# A Nanobody Against a Streptomyces Acyl Carrier Protein

The surface that this nanobody covers on its target, an acyl carrier protein from Streptomyces, is mostly helical, with a small contribution from a loop. It mixes nonpolar side chains with polar and charged ones.

Target sequence: MSETGSIEESVREIIADVLGADPADIPADQALAALGWDSMNSMEALVRLEKQFSVDLDLRSFHAAYTVTDMVALVEKF

Starting nanobody (VHH) sequence: QVQLVESGGGVVQPGRSLRLSCAASGFTFGIYVMGWYRQAPGKQRELVASIITSVGITNYADSVKGRFTISRDNSKNTMYLQMNSLKPEDTAVYYCATFAKDSSSGRPAHHWGQGTQVTVSS

A model of the two together, with the target as the first chain:
């Protein structure tokens, strides 16, 4: 559980829910744009991640994130 | 109570311009992002342009960069899509969309307009 209950798991679940996909179908290095990710999805994810982790994410950095790994790196700064 | 009303669609010849408008009402806490999607027959809906309202960051689909411009007026509840150098492949129903808190629930949610048809005849 601790190995799979990481920040990455939480981020992946939010991203999958925003896309309407199974978390297992979203590799951490997958370019999210190839899965239909767009700036509206990105903004929804930002709001949810800020609430989940009680953080204030930088909008420009988050908008530039391409993968789950990129997003995890932004959340981990807190 | 949340309403998005598109206008400005029509039939035009290739190379011409159209300006779409989206009037938004029923929001009291603010709009996080506003944008335009389009859906052509037999294709998936795609984001054409968006603007993150607090910082003014814009995003465009590669197919429209340099031709389309998203903007909003000083009231912050009306946005526009200036579409220049229109091509037949721009033919689609264009939808205004927002992600915003509405006045009744205070919860962020997606909101969609009814759509306006843009047809570029070859």
């Amino acid at each position: 559980m601790s190995e799979t209950g990481s920040i990455e798991e939480s981020v992946r679940e939010i991203i999958a829910d925003v896309l309407g996909a199974d978390p297992a179908d979203i590799p951490a290095d997958q370019a999210l744009a190839a899965l239909g990710w767009d700036s509206m999805n990105s903004m929804e994810a930002l709001v949810r991640l800020e609430k989940q982790f009680s953080v204030d994410l930088d909008l420009r950095s988050f908008h530039a994130a391409y993968t789950v790994t990129d997003m995890v790196a932004l959340v981990e700064k807190f | 109570q949340v309403q998005l009303v598109e206008s400005g669609g029509g039939v035009v010849q290739p190379g011409r311009s159209l300006r779409l408008s989206c009037a938004a009402s029923g929001f009291t806490f603010g709009i996080y992002v506003m944008g335009w999607y389009r859906q052509a027959p037999g294709k998936q809906r795609e984001l054409v342009a968006s603007i993150i309202t607090s910082v003014g960051i814009t995003n465009y689909a590669d197919s429209v960069k340099g031709r389309f411009t998203i903007s909003r007026d000083n009231s912050k509840n009306t946005m526009y899509l200036q579409m220049n150098s229109l091509k037949p492949e721009d033919t689609a129903v264009y939808y205004c969309a927002t992600f915003a808190k509405d006045s009744s629930s205070g919860r962020p949610a997606h909101h969609w307009g009814q759509g306006t048809q843009v047809t570029v005849s070859s």

The target's helices supply S39, M40, M43, E44, V47, L59, R60 and H63, and the loop supplies D38. Numbering runs sequentially along each chain and follows no antibody scheme. All structures and binding outcomes here are computed predictions, not measurements. Each step mutates the incumbent, the best design so far, and is compared with it.

## Step 1: S50T/A97W

S50T/A97W is predicted to hurt binding. The mutations add a methyl group in CDR2 and a bulky indole in CDR3. Neither the starting nanobody nor the variant can be placed reliably on the target, so contacts cannot explain the decline. The starting design remains the incumbent.

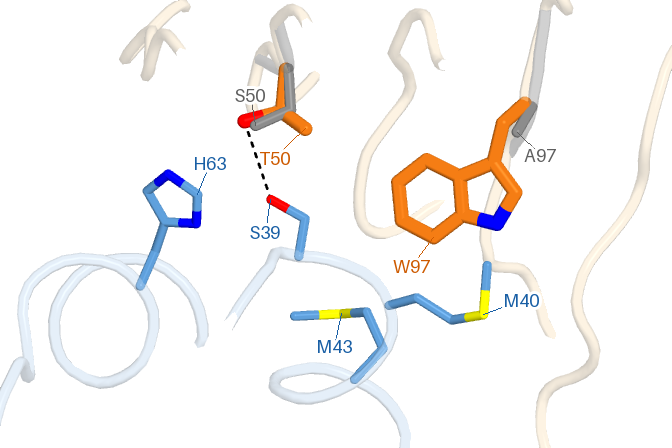
S50T/A97W near target S39, M40, M43 and H63, with the old binder overlaid on the new pose, old side chains gray, new ones orange and target residues blue. These views use one predicted model apiece and draw its polar contacts as dashes; the text counts only contacts that most of the models share.

## Step 2: Y32L/V33I

Predicted affinity improves greatly with Y32L/V33I. A defined binding arrangement emerges, with CDR1 residue L32 against target M43 and I33 spanning target S39, M40 and M43. Aliphatic side chains plausibly fit well among these flexible, nonpolar methionines, though neither mutation can be credited separately. The variant becomes the incumbent.

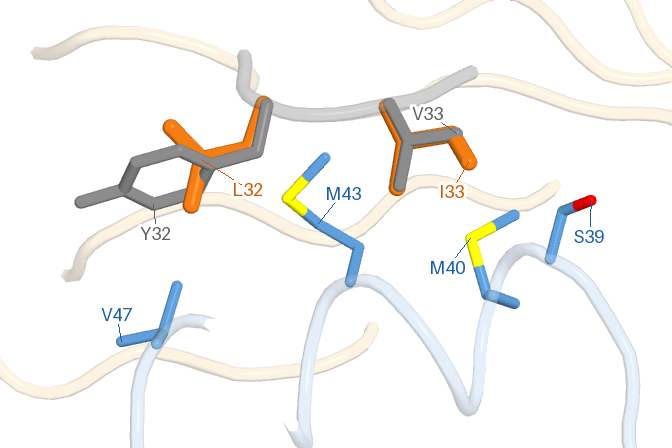
Y32L/V33I beside target S39, M40, M43 and V47.

## Step 3: I57N

Applied to this binder, I57N is predicted to be detrimental. In CDR2, I57 rests against target R60, whereas asparagine finds no lasting partner. Arginine has a hydrocarbon stem beneath its charged tip, which probably suits isoleucine better than a short amide. I57 stays.

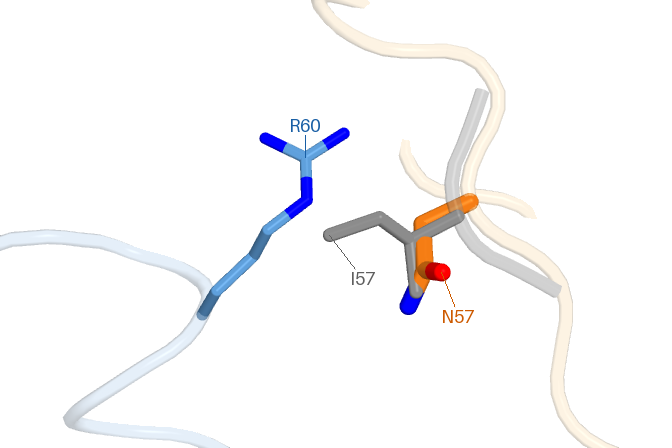
I57N beside target R60.

## Step 4: N59H/F99Y

The modelled affinity of N59H/F99Y sinks far below the incumbent's. Beforehand, binder N59 hydrogen-bonds to target S39, and binder F99 lies across target M43, E44 and V47. Afterward, the nanobody's placement is uncertain. A disrupted hydrogen bond or a buried tyrosine hydroxyl could be responsible, and both mutations are dropped.

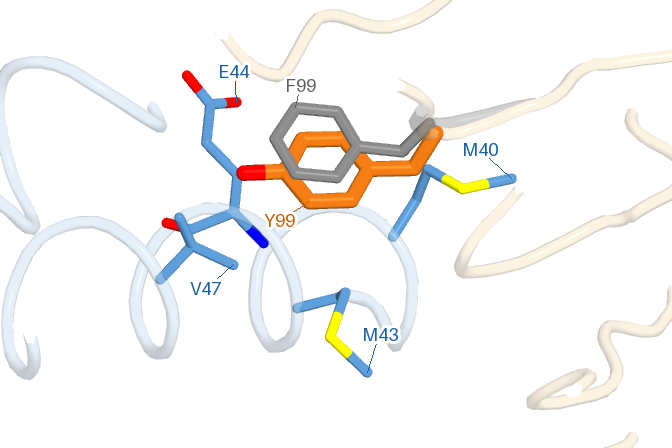
F99Y, overlaid on the earlier pose, with target M40, M43, E44 and V47.

## Step 5: G35R

There is reason to expect much weaker binding from G35R. Binder G35 only grazes target M40, yet with arginine there the model finds no convincing complex. A long, charged side chain probably cannot fit where glycine leaves room for the methionine. The incumbent stands.

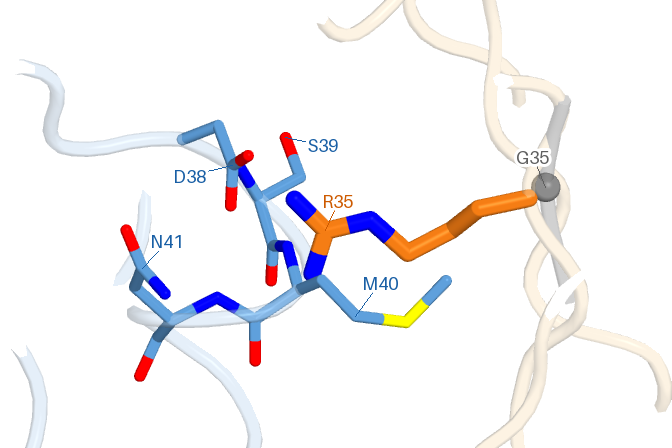
G35R, overlaid on the earlier pose, with target D38, S39, M40 and N41.

## Step 6: I33G/H110I

On evaluation, I33G/H110I hurts predicted binding severely. Glycine removes the side chain that touches target S39, M40 and M43, while isoleucine cannot reproduce the hydrogen bond from binder H110 to target E44. Either loss might explain why the variant has no dependable orientation. It is discarded.

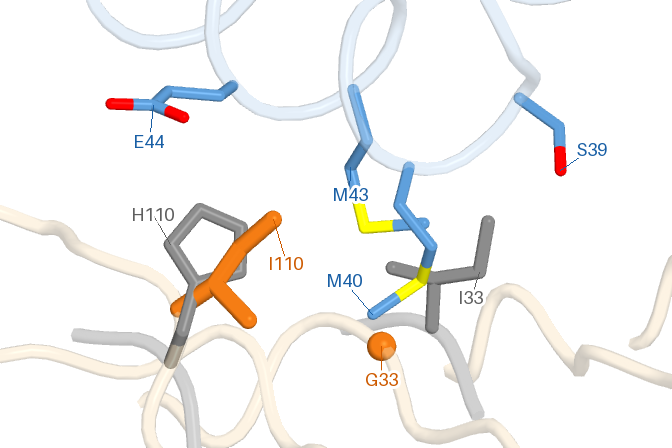
I33G/H110I with target S39, M40, M43 and E44.

## Step 7: A97V/F99K

Computed affinity declines steeply with A97V/F99K. Binder A97 lightly brushes target M40, so valine may crowd it. Lysine replaces the ring covering target M43, E44 and V47, and any attraction to the glutamate may not repay the lost nonpolar contact. No clear complex results, and neither mutation is kept.

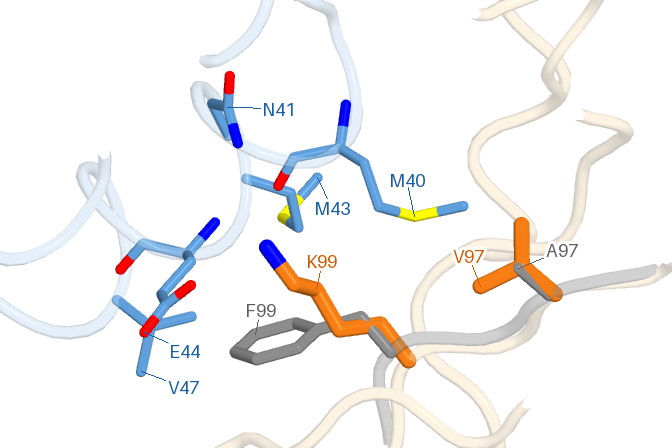
A97V/F99K, overlaid on the earlier pose, with target M40, M43, E44 and V47.

## Step 8: I52Q/H110K

I52Q/H110K is predicted to be highly detrimental. Binder I52 contacts target M43 and H63; glutamine retains the first contact and hydrogen-bonds to H63. Binder K110 loses histidine's hydrogen bond to target E44 and merely skims M40, N41 and E44.

Elsewhere, binder L47 gains contact with target M40, and binder S50 a hydrogen bond to target S39. New hydrogen bonds need not pay for themselves, since polar groups must shed water to form them. That cost, or the loss of H110, may explain the result. The incumbent is unchanged.

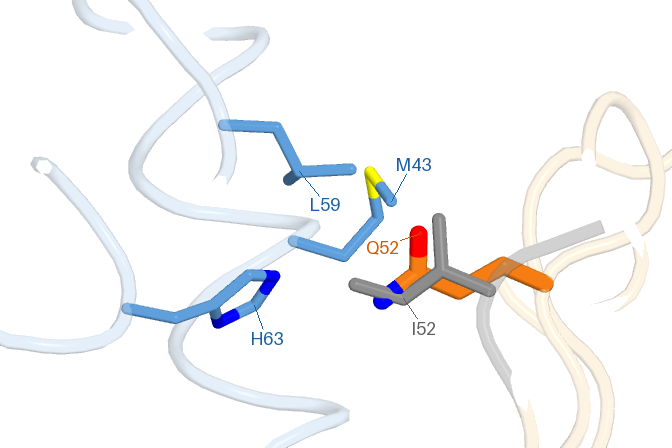
I52Q with target M43, L59 and H63.

## Step 9: F99Y/H110N

The F99Y/H110N variant's predicted affinity falls far below the incumbent's. The mutations alter both the ring over target M43, E44 and V47 and the hydrogen-bond partner of E44, leaving the binding geometry unresolved. Tyrosine has now appeared in two unfavorable pairs, which casts suspicion on it without isolating its effect. The pair is rejected.

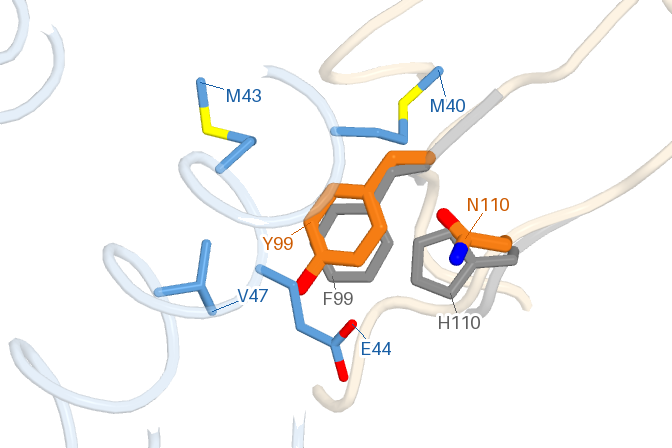
F99Y/H110N, overlaid on the earlier pose, with target M40, M43, E44 and V47.

## Step 10: G30I/V55E

Stronger binding is expected from G30I/V55E. Binder position 30 makes no consistent target contact before or after. In CDR2, E55 preserves valine's contact with target L59 and adds a salt bridge to target R60. Adding a complementary charge while retaining packing is the more visible explanation, although an indirect effect of I30 remains possible. Both mutations are carried forward.

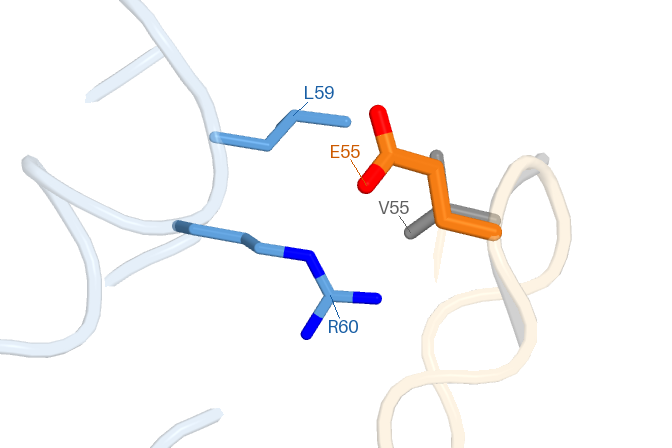
V55E beside target L59 and R60.

## Step 11: L32D

L32D hurts modelled binding badly. Binder L32 leans on target M43, and with aspartate the nanobody no longer docks convincingly. This single mutation suggests that the position needs nonpolar character, since a carboxylate is costly to bury against methionine. L32 is retained.

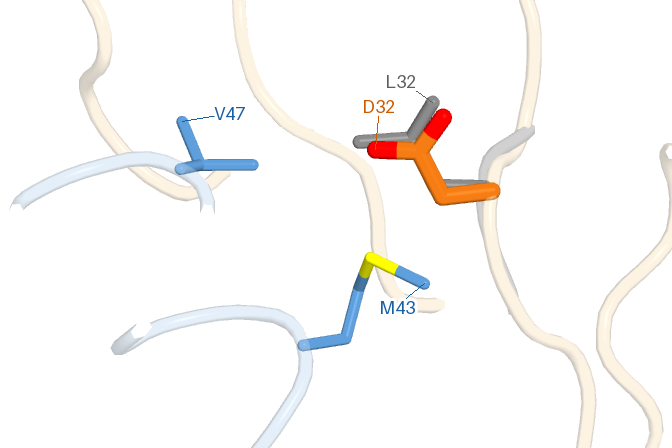
L32D, overlaid on the earlier pose, with target M43 and V47.

## Step 12: P108Y

For P108Y, predicted affinity improves over the incumbent. Proline at this CDR3 position has no persistent target contact, but tyrosine reaches target V47. Its broad ring appears to extend the nonpolar interface, and removing proline may also relax the loop. This variant becomes the incumbent.

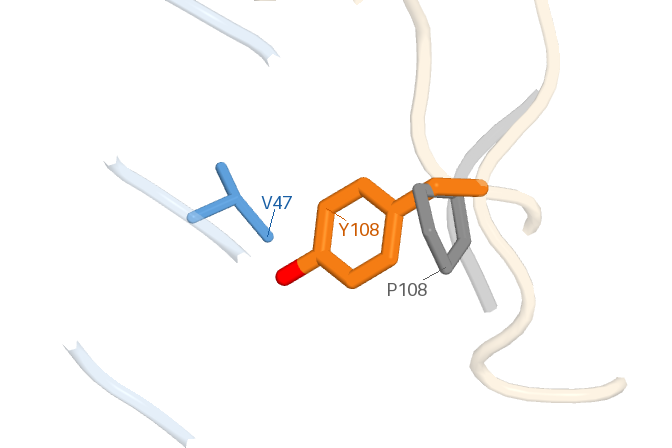
P108Y beside target V47.

## Step 13: G35M

In this binder, G35M is predicted to be very damaging. The glycine makes only glancing contact with target M40, and the methionine variant cannot be positioned with confidence. Because charged and nonpolar replacements both fare poorly, limited space or a backbone preference for glycine is a likelier cause than charge. G35 stays.

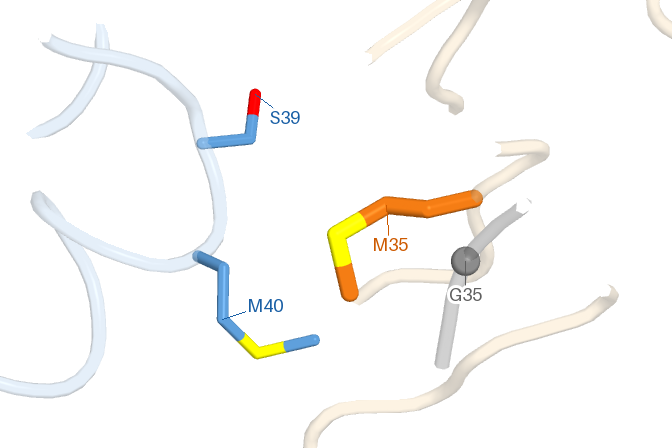
G35M with target S39 and M40.

## Step 14: S103L

The S103L variant's computed affinity stays about level with the incumbent's. Neither serine nor leucine at this CDR3 position engages the target steadily, so the added hydrophobic surface apparently has nothing to cover. The mutation is not adopted.

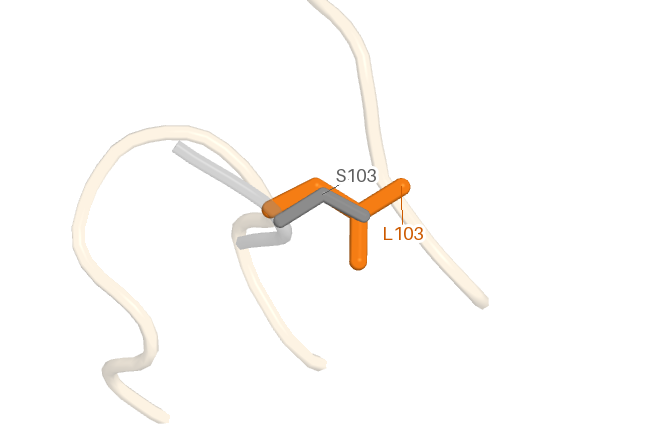
S103L, with no target residue near enough to be drawn.

## Step 15: L32I/I33F

There is reason to expect that L32I/I33F makes binding much weaker. Binder I32 scarcely reaches target M43, which leucine contacts well, while F33 still meets target S39, M40 and M43.

The surrounding interface shifts. Binder E55 forms a salt bridge to target R60 and binder N59 a hydrogen bond to target S39, both seen earlier but absent from the incumbent. Binder A97 gains packing against target M40, and binder L47 loses contact with target S39. Altered branching or a bulkier ring may spoil the fit around M43 enough to outweigh the gains. The incumbent holds.

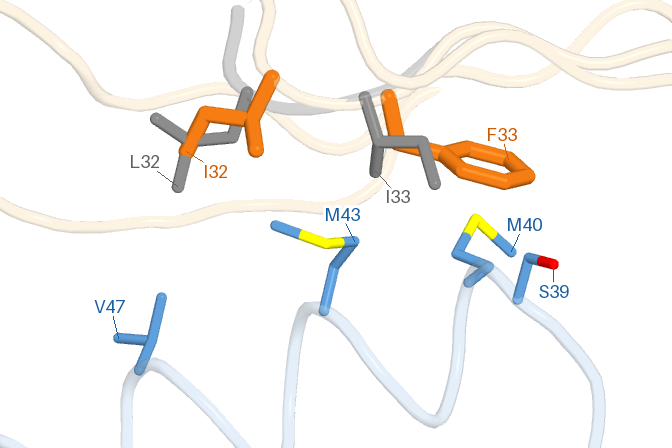
L32I/I33F with target S39, M40, M43 and V47.

## Step 16: I57N/A97L

I57N/A97L is predicted to hurt binding greatly. The variant gives up the isoleucine against target R60, enlarges a residue at the edge of target M40, and has no well-defined placement. I57N alone caused a milder decline in an earlier incumbent, so crowding by leucine may add to the harm. Neither is kept.

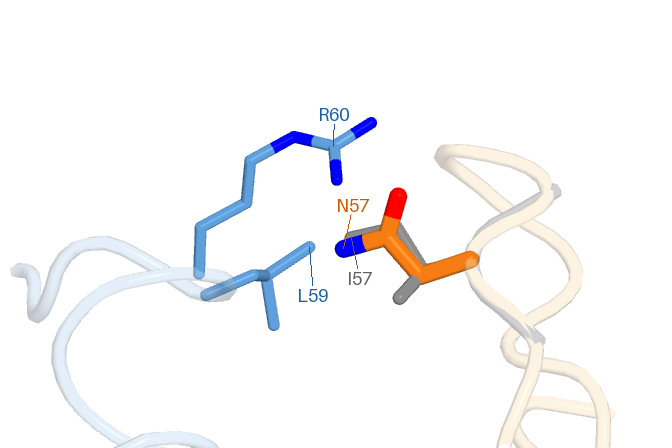
I57N, overlaid on the earlier pose, with target L59 and R60.

## Step 17: L32R/I33L

Predicted affinity drops sharply with L32R/I33L. Arginine puts a charge where leucine meets target M43, and I33L reshapes the side chain over target S39, M40 and M43. No reliable complex remains. The result agrees with L32D in disfavoring charge, although I33L may contribute. The variant is set aside.

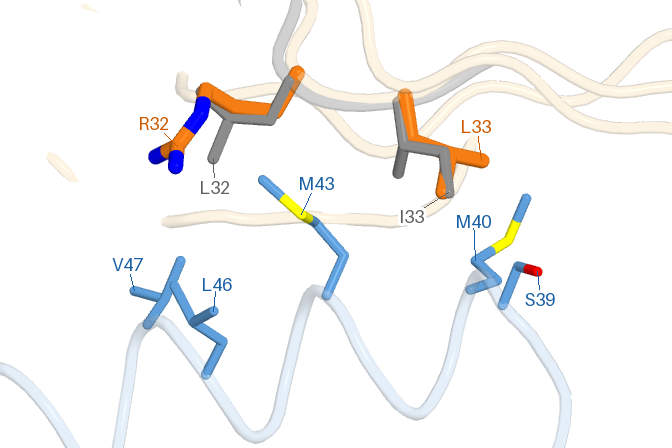
L32R/I33L with target S39, M40, M43, L46 and V47.

## What the target wants from a binder

The best design carries G30I/Y32L/V33I/V55E/P108Y. It is predicted to bind far better than the starting nanobody, with moderate confidence in the modelled interface.

Final sequence: QVQLVESGGGVVQPGRSLRLSCAASGFTFIILIMGWYRQAPGKQRELVASIITSEGITNYADSVKGRFTISRDNSKNTMYLQMNSLKPEDTAVYYCATFAKDSSSGRYAHHWGQGTQVTVSS

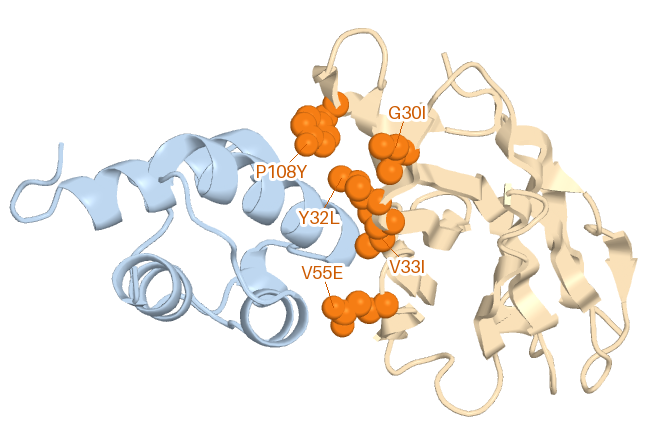
The final complex, with the target pale blue, the binder pale orange and side chains that differ from the start as orange spheres.

The predictions favor closely fitted nonpolar side chains over target M40, M43 and V47. Binder L32 and I33 supply aliphatic contact, I52 spans target M43 and H63, and the aromatic rings of F99 and Y108 cover target V47. The framework also participates: binder Y37 hydrogen-bonds to target D38 and touches M40, while binder L47 lies against target D38 and S39.

Around this core, the favored design keeps H110 as a hydrogen-bond partner for target E44 and the nonpolar I57 against target R60. Binder E55 contacts target L59 and offers a negative charge near R60, although that salt bridge is absent from the final model.

The predictions argue against charge at binder position 32, bulk at 35 and a short polar residue at 57. They also disfavor enlarging A97 and the replacements tried for binder I33, I52, N59, F99 and H110, though that evidence comes only from paired mutations. Overall, they appear to reward preserving the fit around the methionines while adding complementary contacts at its edges.